Client: The target is a YkgJ family cysteine cluster protein from Desulfobulbaceae, possibly just one domain of it.

Target sequence: MTTKAAKNLDAYYSGSIDDKLRVARQLFQQQGARLLSQQDILDALKGLQQGEAKLNRQMQAMNMGSRCSSCAAGTDGGCCSSFMAGNTDAILLLINLLLGITIDQRNNGDECCYLGPQGCIFIIKPIFCLNYNCGHIKEAATQDEMRDLEMLAGALLGKQTKLEAVILERLEEK

Starting design, a 66-residue minibinder: MSKEERELMLAGFYYHQLQKRINALLIFAKADGVSEEETFEDIKEVVEKVLKEYEEALEHMEKMER

Predicted starting complex, target first:
């Protein structure tokens, strides 16, 4: 027997790729304006963007170019798979919608449906995608560079987790 | 990246996924008035589901090595 709480959990975290996007779009349509009217959410979204920018600058410094800003997924293939797209939950999709992007899935075969012509479409990426892509960089980086990168990724994950909790609570309010 | 490092990275990711899903479940259970006993049973199901997803991810990542 499935409680209402368990059904909500499944809708956000366990559904198909298509179902999770549909749920995120419905949440954005129904509650996006209200969420964006709340200053703490606006501040948290700005903090996520600043954290992502810091992470991207570190990645660029470690790679001597701009190639890693797009995850380099088109050349490596493995971390931007259609399987890994399933790790994108509806709340992460909602956060990206709140940041103002349009999310359209592409028929990319075995590659991630969220991979566009210029790389990943997300402003705030699933943390696994960031860590897995950085695996190729780890082979070329110093220990200090990797420590700094991991600290920035951890800080971003912390901000993302806090915002996700706030959004979940606000979605349950009337 | 070695096989052991990849497995540790995946374990960390799914541990994080477990934490996120349990926190979300607790928020929903509180909002919906779900009993503590029912919530505990739901937590067991979440753990089982996340462990299964971790196992599937391990299998997928071994294929990507090729």
């Amino acid at each position: 027997m499935t409680t209402k709480a368990a059904k909500n959990l499944d809708a956000y975290y366990s559904g198909s790729i298509d179902d999770k996007l549909r749920v995120a779009r419905q949440l954005f349509q129904q509650q996006g304006a209200r969420l964006l009217s709340q200053q703490d959410i606006l501040d948290a979204l700005k903090g996520l963007q600043q954290g992502e920018a810091k992470l991207n600058r570190q990645m660029q410094a470690m790679n001597m170019g701009s190639r890693c800003s797009s995850c380099a997924a088109g050349t490596d293939g493995g971390c931007c798979s259609s399987f890994m797209a399933g790790n994108t939950d509806a709340i992460l999709l909602l956060i990206n919608l709140l940041l103002g992007i349009t999310i359209d899935q592409r028929n990319n075969g075995d590659e991630c449906c969220y991979l566009g012509p210029q790389g990943c479409i997300f402003i705030i990426k699933p943390i696994f995608c960031l860590n897995y892509n950085c695996g190729h960089i780890k082979e070329a980086a110093t220990q200090d560079e990797m420590r700094d990168l991991e600290m920035l990724a951890g800080a971003l994950l912390g901000k993302q987790t806090k915002l996700e909790a706030v959004i979940l609570e606000r979605l349950e309010e009337k | 990246m070695s096989k052991e490092e990849r497995e540790l990275m995946l374990a960390g990711f799914y541990y994080h996924q477990l934490q996120k899903r349990i926190n979300a479940l607790l928020i929903f259970a509180k909002a919906d008035g779900v009993s503590e006993e029912e919530t505990f049973e739901d937590i067991k199901e979440v753990v089982e589901k996340v462990l299964k997803e971790y196992e599937e991810a391990l299998e997928h990542m071994e294929k990507m090595e090729r």

Where does the binder sit?

Consultant: Its two helices lie against a mostly helical site. One part brings the target's Ala5, Leu9, Tyr12 and Tyr13 together with Leu168 and nearby glutamates. Another includes the target's Phe83, Asn87 and Phe128. All structures and outcomes here are computed, and none is backed by experiment. Each variant mutates the best design so far and is compared with it.

Client: Is the variant with L10F and M64L predicted to be the better binder?

Consultant: No, predicted comparable, so neither is kept. In the binder's first helix, Phe10 rests against the target's Phe128 just as leucine does. In a loop, Leu64 reaches the target's Asp76 where methionine has no lasting contact, but a hydrocarbon side chain has little to offer a carboxylate.

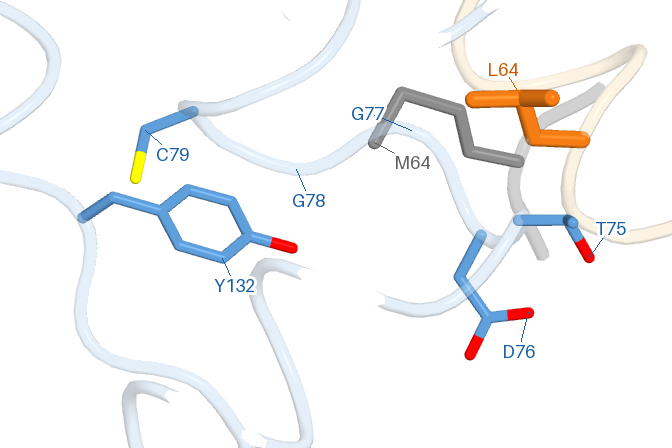
M64L near the target's Asp76 and Tyr132, with the old side chain gray, the new one orange and target residues blue. These views use one predicted model apiece and draw its polar contacts as dashes; the description keeps to bonds found in a majority of the models.

Client: True or false: with F28M, the binder no longer binds as well as the best design so far.

Consultant: False; it is predicted to bind just as well, and the starting design stays. Phe28, in the first helix, sits among the target's Ala5, Asn8, Leu9, Tyr12, Leu168 and Glu172. Methionine keeps all but Leu168, suggesting that a flexible hydrophobic chain can stand in for the ring.

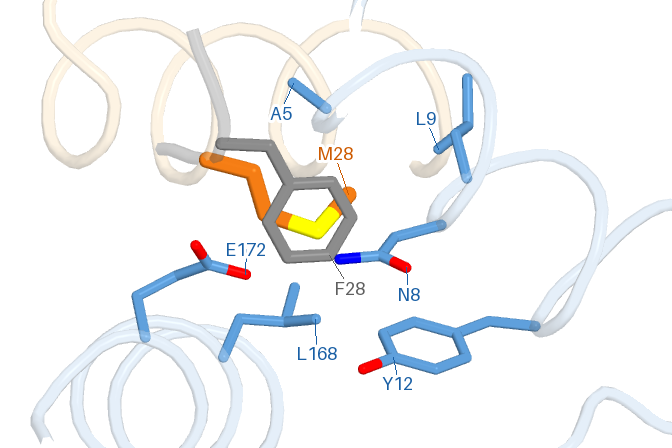
F28M among the target's Ala5, Asn8, Leu9, Tyr12, Leu168 and Glu172.

Client: With F28M and M61F together, is binding tightened or loosened?

Consultant: Tightened, by the look of the prediction, making this the best design so far. Met28 makes the same contacts as when tried alone. In the second helix, position 61 trades methionine's contact with the target's Tyr132 for phenylalanine's with Phe83 and Met84. Since F28M alone is neutral, the gain probably comes from seating that ring on a hydrophobic patch.

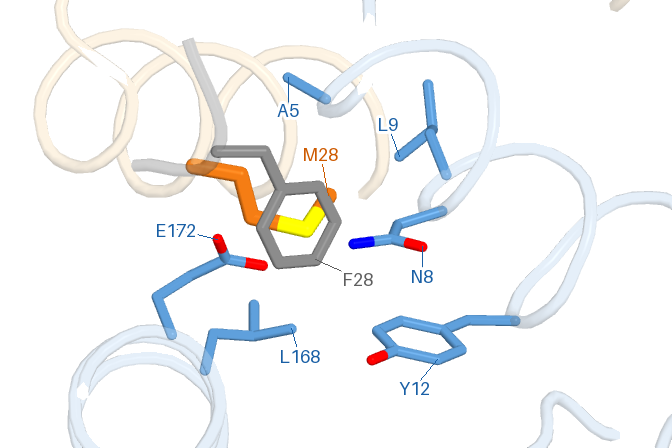
F28M with the target's Ala5, Asn8, Leu9, Tyr12, Leu168 and Glu172.

Client: Could I27N with F61R give the binder a tighter hold?

Consultant: No, a far looser predicted hold. The binder's Ile27 lies against the target's Ala165, Leu168 and Glu169, while asparagine reaches only Ala165. Arg61 loses the target's Phe83 and Met84. Both mutations put polar groups in place of hydrophobic packing, and either could be responsible.

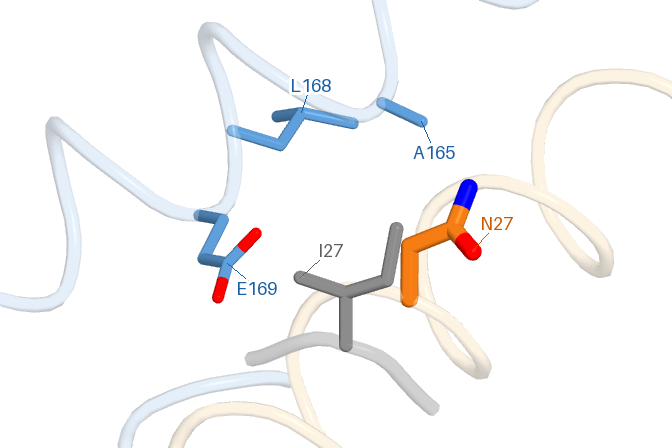
I27N beside the target's Ala165, Leu168 and Glu169.

Client: Suppose we introduce E53K and E56L. What happens to binding?

Consultant: Predicted binding stays put, so neither is carried forward. In the second helix, Glu53 grazes the target's Ser14, and lysine merely grazes Phe83, Gly86 and Asn87 instead. Leu56 meets the target's Phe83 more fully than glutamate does, to no evident benefit.

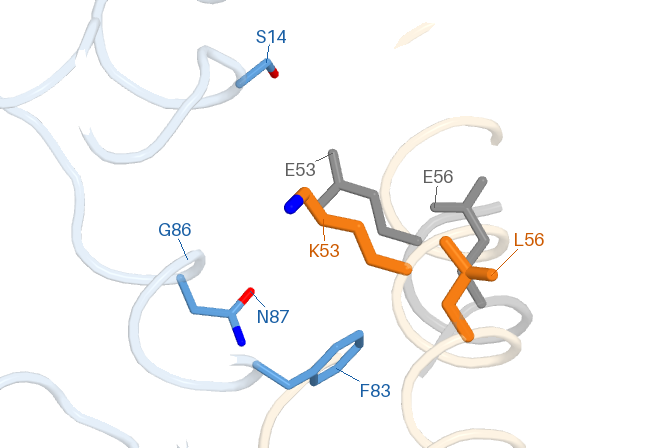
E53K and E56L near the target's Ser14, Phe83, Gly86 and Asn87.

Client: Is this binder improved by L25N with E53R?

Consultant: It appears not; predicted binding worsens. Arg53 gains hydrogen bonds to the target's Asn87 and the backbone of Phe83. But position 25 shifts from the target's Ala5 to Leu9 on becoming asparagine, and the binder's Met28 loses Asn8 and Tyr12. A polar group in this hydrophobic area may cost more than the new bonds repay, though the mutations aren't separated.

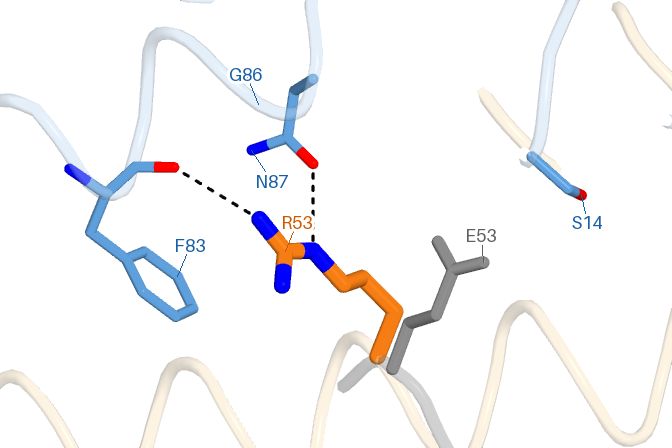
E53R near the target's Ser14, Phe83, Gly86 and Asn87.

Client: Is the A24V variant predicted to bind better?

Consultant: No, predicted far worse. The binder's Ala24 sits against the target's Tyr13, whereas valine meets Leu9 and Leu168. Meanwhile the binder's Ile27 loses Leu168, and Met28 loses Leu9 and Tyr12. The branched side chain seems too bulky here, prying its neighbours off the target.

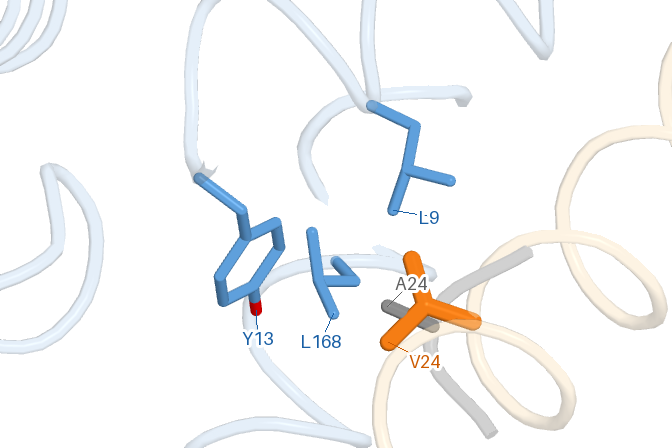
A24V among the target's Leu9, Tyr13 and Leu168.

Client: True or false: V46I leaves the binder binding less well.

Consultant: False; the prediction has it binding just as well, and valine stays. Val46, in the second helix, only brushes the target's Leu9. Isoleucine's extra carbon makes a fuller contact, apparently too small an addition to matter.

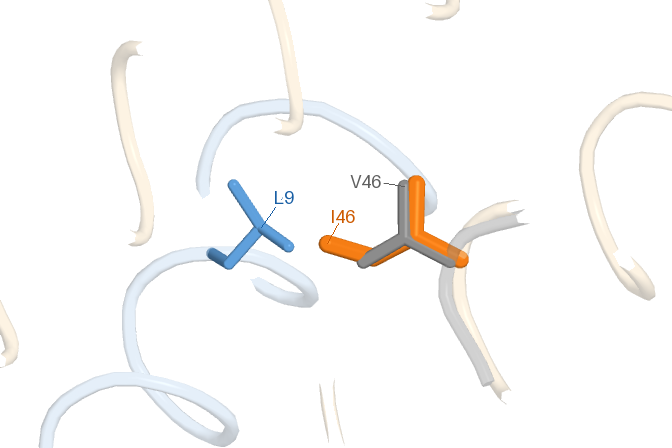
V46I beside the target's Leu9.

Client: Does M28Y tighten binding or loosen it?

Consultant: It loosens it greatly in the prediction. Tyrosine gains the target's Leu168 but loses Leu9, and the binder's Leu25 comes away from Ala5. Phenylalanine matches methionine in the starting design, so the ring alone is unlikely to be the trouble. The added hydroxyl may lack room or a partner.

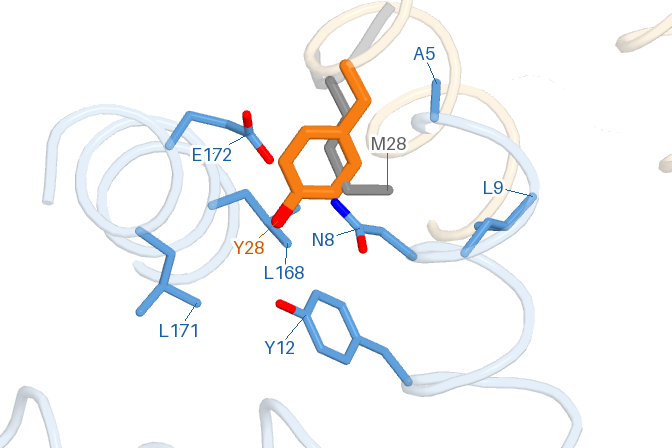
M28Y among the target's Ala5, Asn8, Leu9, Tyr12, Leu168, Leu171 and Glu172.

Client: Could I27L strengthen the hold on the target?

Consultant: No, the modelled hold is looser. Leucine touches the target's Ala165, Leu168 and Glu169 just as isoleucine does, though the binder's Phe13 loses Met84. The contacts don't really explain this result; isoleucine's shape may simply fit better.

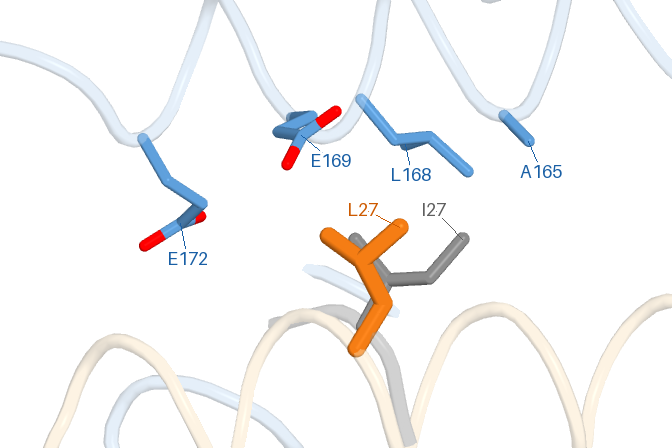
I27L beside the target's Ala165, Leu168, Glu169 and Glu172.

Client: What happens to binding if we introduce F13M and N23M?

Consultant: It is expected to stay put, so neither is kept. In the first helix, Met13 retains phenylalanine's contacts with the target's Met84, Asn87 and Phe128 and adds Phe83. Asn23 skims the target's Ala165, while Met23 lies against Glu164. The binder's Tyr14 loses its hydrogen bond to Asn87, so gains and losses may cancel.

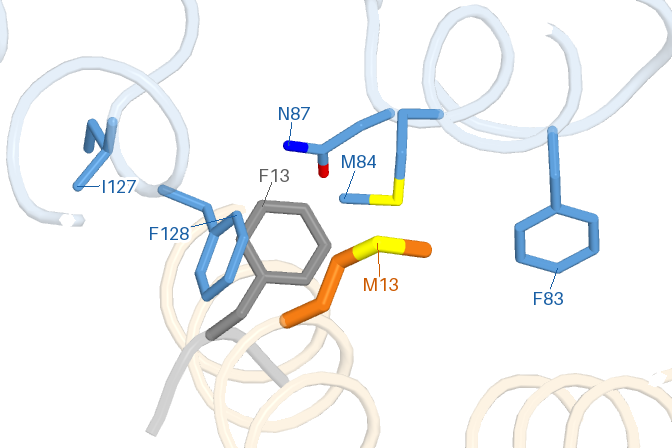
F13M among the target's Phe83, Met84, Asn87, Ile127 and Phe128.

Client: Do F13H and Y14V improve the binder?

Consultant: It appears not; computed binding worsens. His13 touches the target's Phe83 and hydrogen-bonds to Asn87, but gives up phenylalanine's packing with Met84 and Phe128. Val14 cannot make tyrosine's hydrogen bond to Asn87. Lost hydrophobic cover is a plausible cause, though either mutation may contribute.

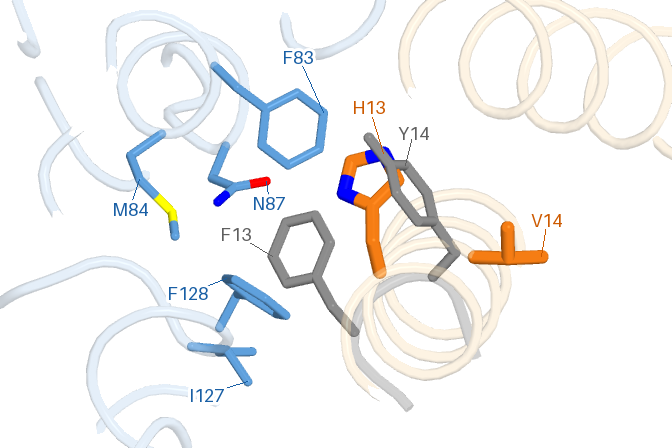
F13H and Y14V near the target's Phe83, Met84, Asn87, Ile127 and Phe128.

Client: Is the variant with K20Y and R21L predicted to be the better binder?

Consultant: No, predicted worse. The binder's Lys20 forms a salt bridge with the target's Asp89, which tyrosine exchanges for packing and a hydrogen bond at Thr161. Leu21 keeps arginine's contacts with the target's Leu9 and Tyr13 but drops the hydrogen bond to Ser14. Together they remove positive charge and polar pairings that this site seems to suit.

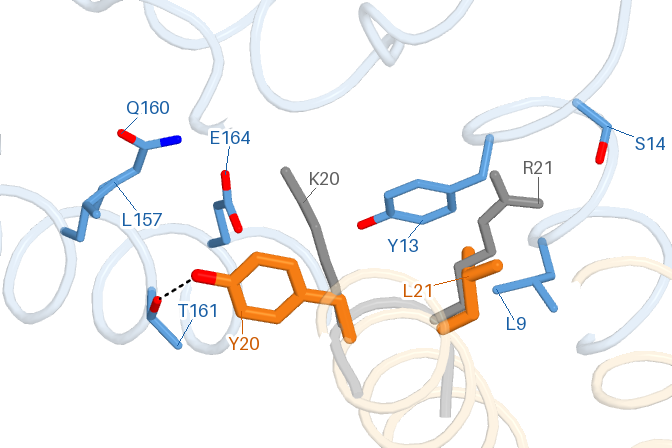
K20Y and R21L with the target's Leu9, Tyr13, Ser14, Leu157, Thr161 and Glu164.

Client: True or false: with M1R and D32W, the binder falls behind the best design so far.

Consultant: False; predicted binding is just as good, though neither is adopted. Arg1 loses methionine's contact with the target's Tyr132. Trp32 lies against the target's Lys4, Ala5 and Asn8, giving up aspartate's hydrogen bond to the Ala5 backbone but also removing a negative charge near Glu172. These effects may offset one another.

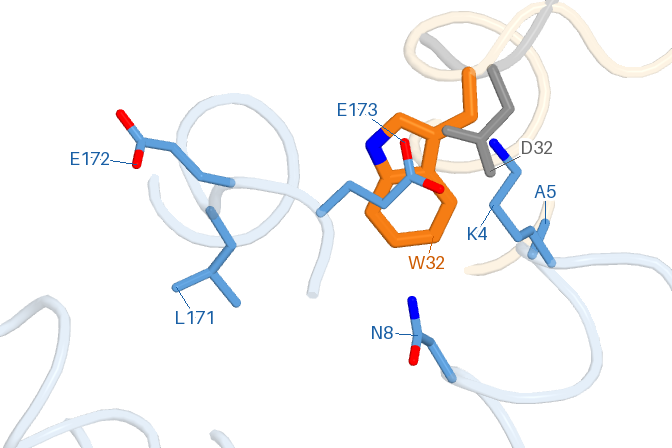
D32W near the target's Lys4, Ala5, Asn8 and Glu172.

Client: With I27E, is binding tightened or loosened?

Consultant: Much loosened, going by the prediction. Glutamate keeps none of isoleucine's contacts with the target's Ala165, Leu168 and Glu169. A carboxylate is a poor cover for hydrophobic surface, and the target's nearby glutamates probably repel it too.

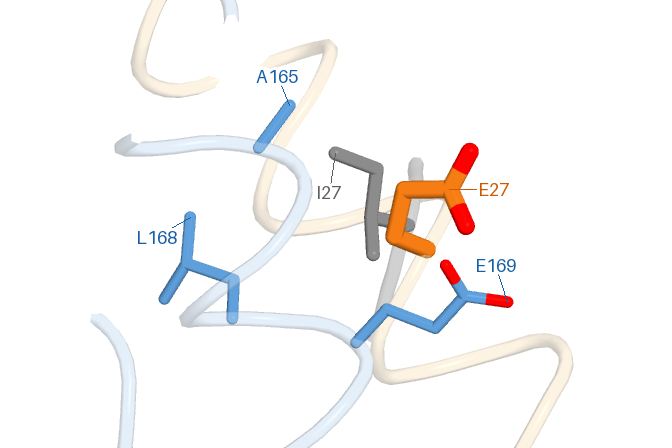
I27E beside the target's Ala165, Leu168 and Glu169.

Client: Could V34D give the binder a tighter hold?

Consultant: Yes, a tighter predicted hold, and this becomes the best design so far. In the loop between the binder's helices, aspartate rests against the target's Thr3 just as valine does, while the binder's Met9 loses Tyr132. That doesn't explain the gain. Aspartate often suits turns and might steady the loop, but that is a guess.

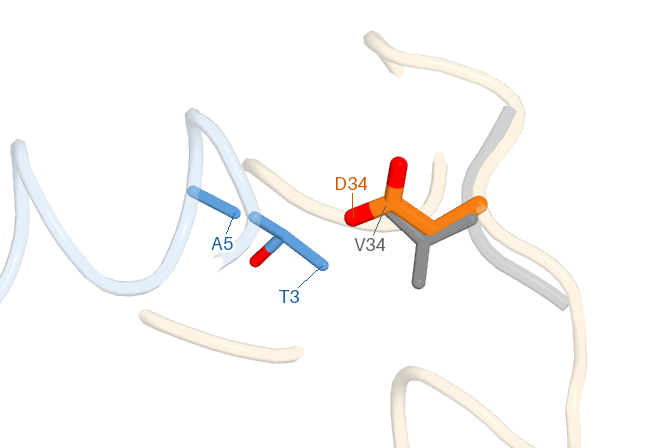
V34D near the target's Thr3 and Ala5.

Client: Suppose we introduce Y14F and I27K. What happens to binding?

Consultant: Predicted binding decreases. The binder's Tyr14 now only grazes the target's Phe83 and Asn87, and phenylalanine makes no lasting contact. Lys27 loses the target's Ala165, Leu168 and Glu169, even though its charge complements the glutamate. Given the other variants at 27, losing isoleucine is the likelier cause, although it isn't isolated here.

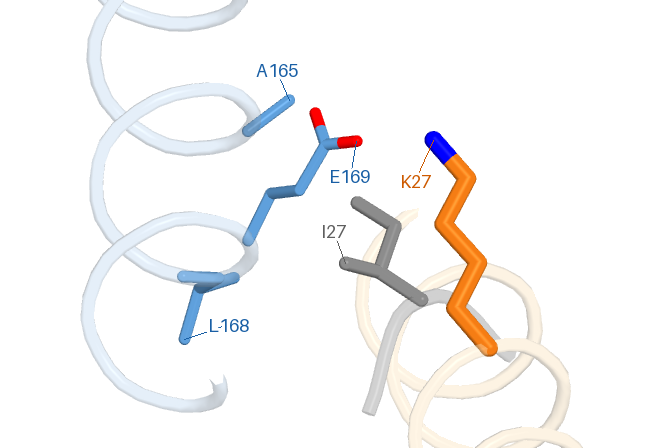
I27K beside the target's Ala165, Leu168 and Glu169.

Client: Is this binder improved by M64L on its own?

Consultant: It appears not; nothing changes in predicted binding, and methionine stays. Met64 has no stable partner, and leucine only brushes the target's Asp76, so this position seems peripheral.

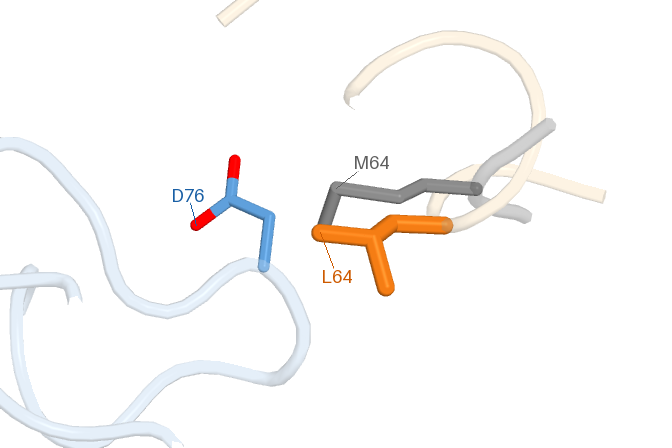
M64L near the target's Asp76.

Client: Which design comes out best overall?

Consultant: The one carrying F28M, V34D and M61F. It is predicted to bind far better than the start, with a confidently modelled interface.

Final sequence: MSKEERELMLAGFYYHQLQKRINALLIMAKADGDSEEETFEDIKEVVEKVLKEYEEALEHFEKMER

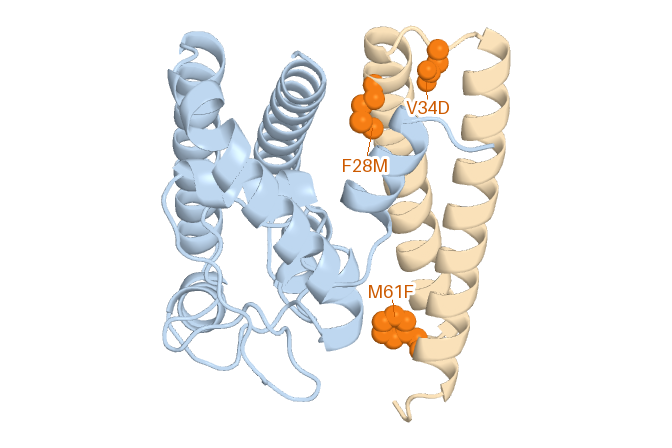
The whole final complex, with the target pale blue, the binder pale orange and the side chains that differ from the start as orange spheres.

Client: So what does this target want from a binder?

Consultant: The predictions favor closely fitted hydrophobic packing from the binder's first helix: a small alanine at 24 against the target's Tyr13, isoleucine at 27 against Ala165, Leu168 and Glu169, and methionine or phenylalanine at 28 beside Leu9 and Tyr12. Around the target's Phe83 and Met84, they favor phenylalanine at binder position 61 and phenylalanine, or perhaps methionine, at 13.

They also favor aspartate at 34 in the binder's loop. On evidence from paired mutations, they favor keeping Leu25, along with Lys20 facing the target's Asp89 and Glu164, and Arg21 bonded to Ser14.

They argue against added bulk at 24, tyrosine at 28, and polar residues, charged residues or even leucine at 27. Extra contacts at binder positions 46, 56 and 64 bring no evident predicted gain, and new hydrogen bonds don't appear to make up for disturbed hydrophobic packing.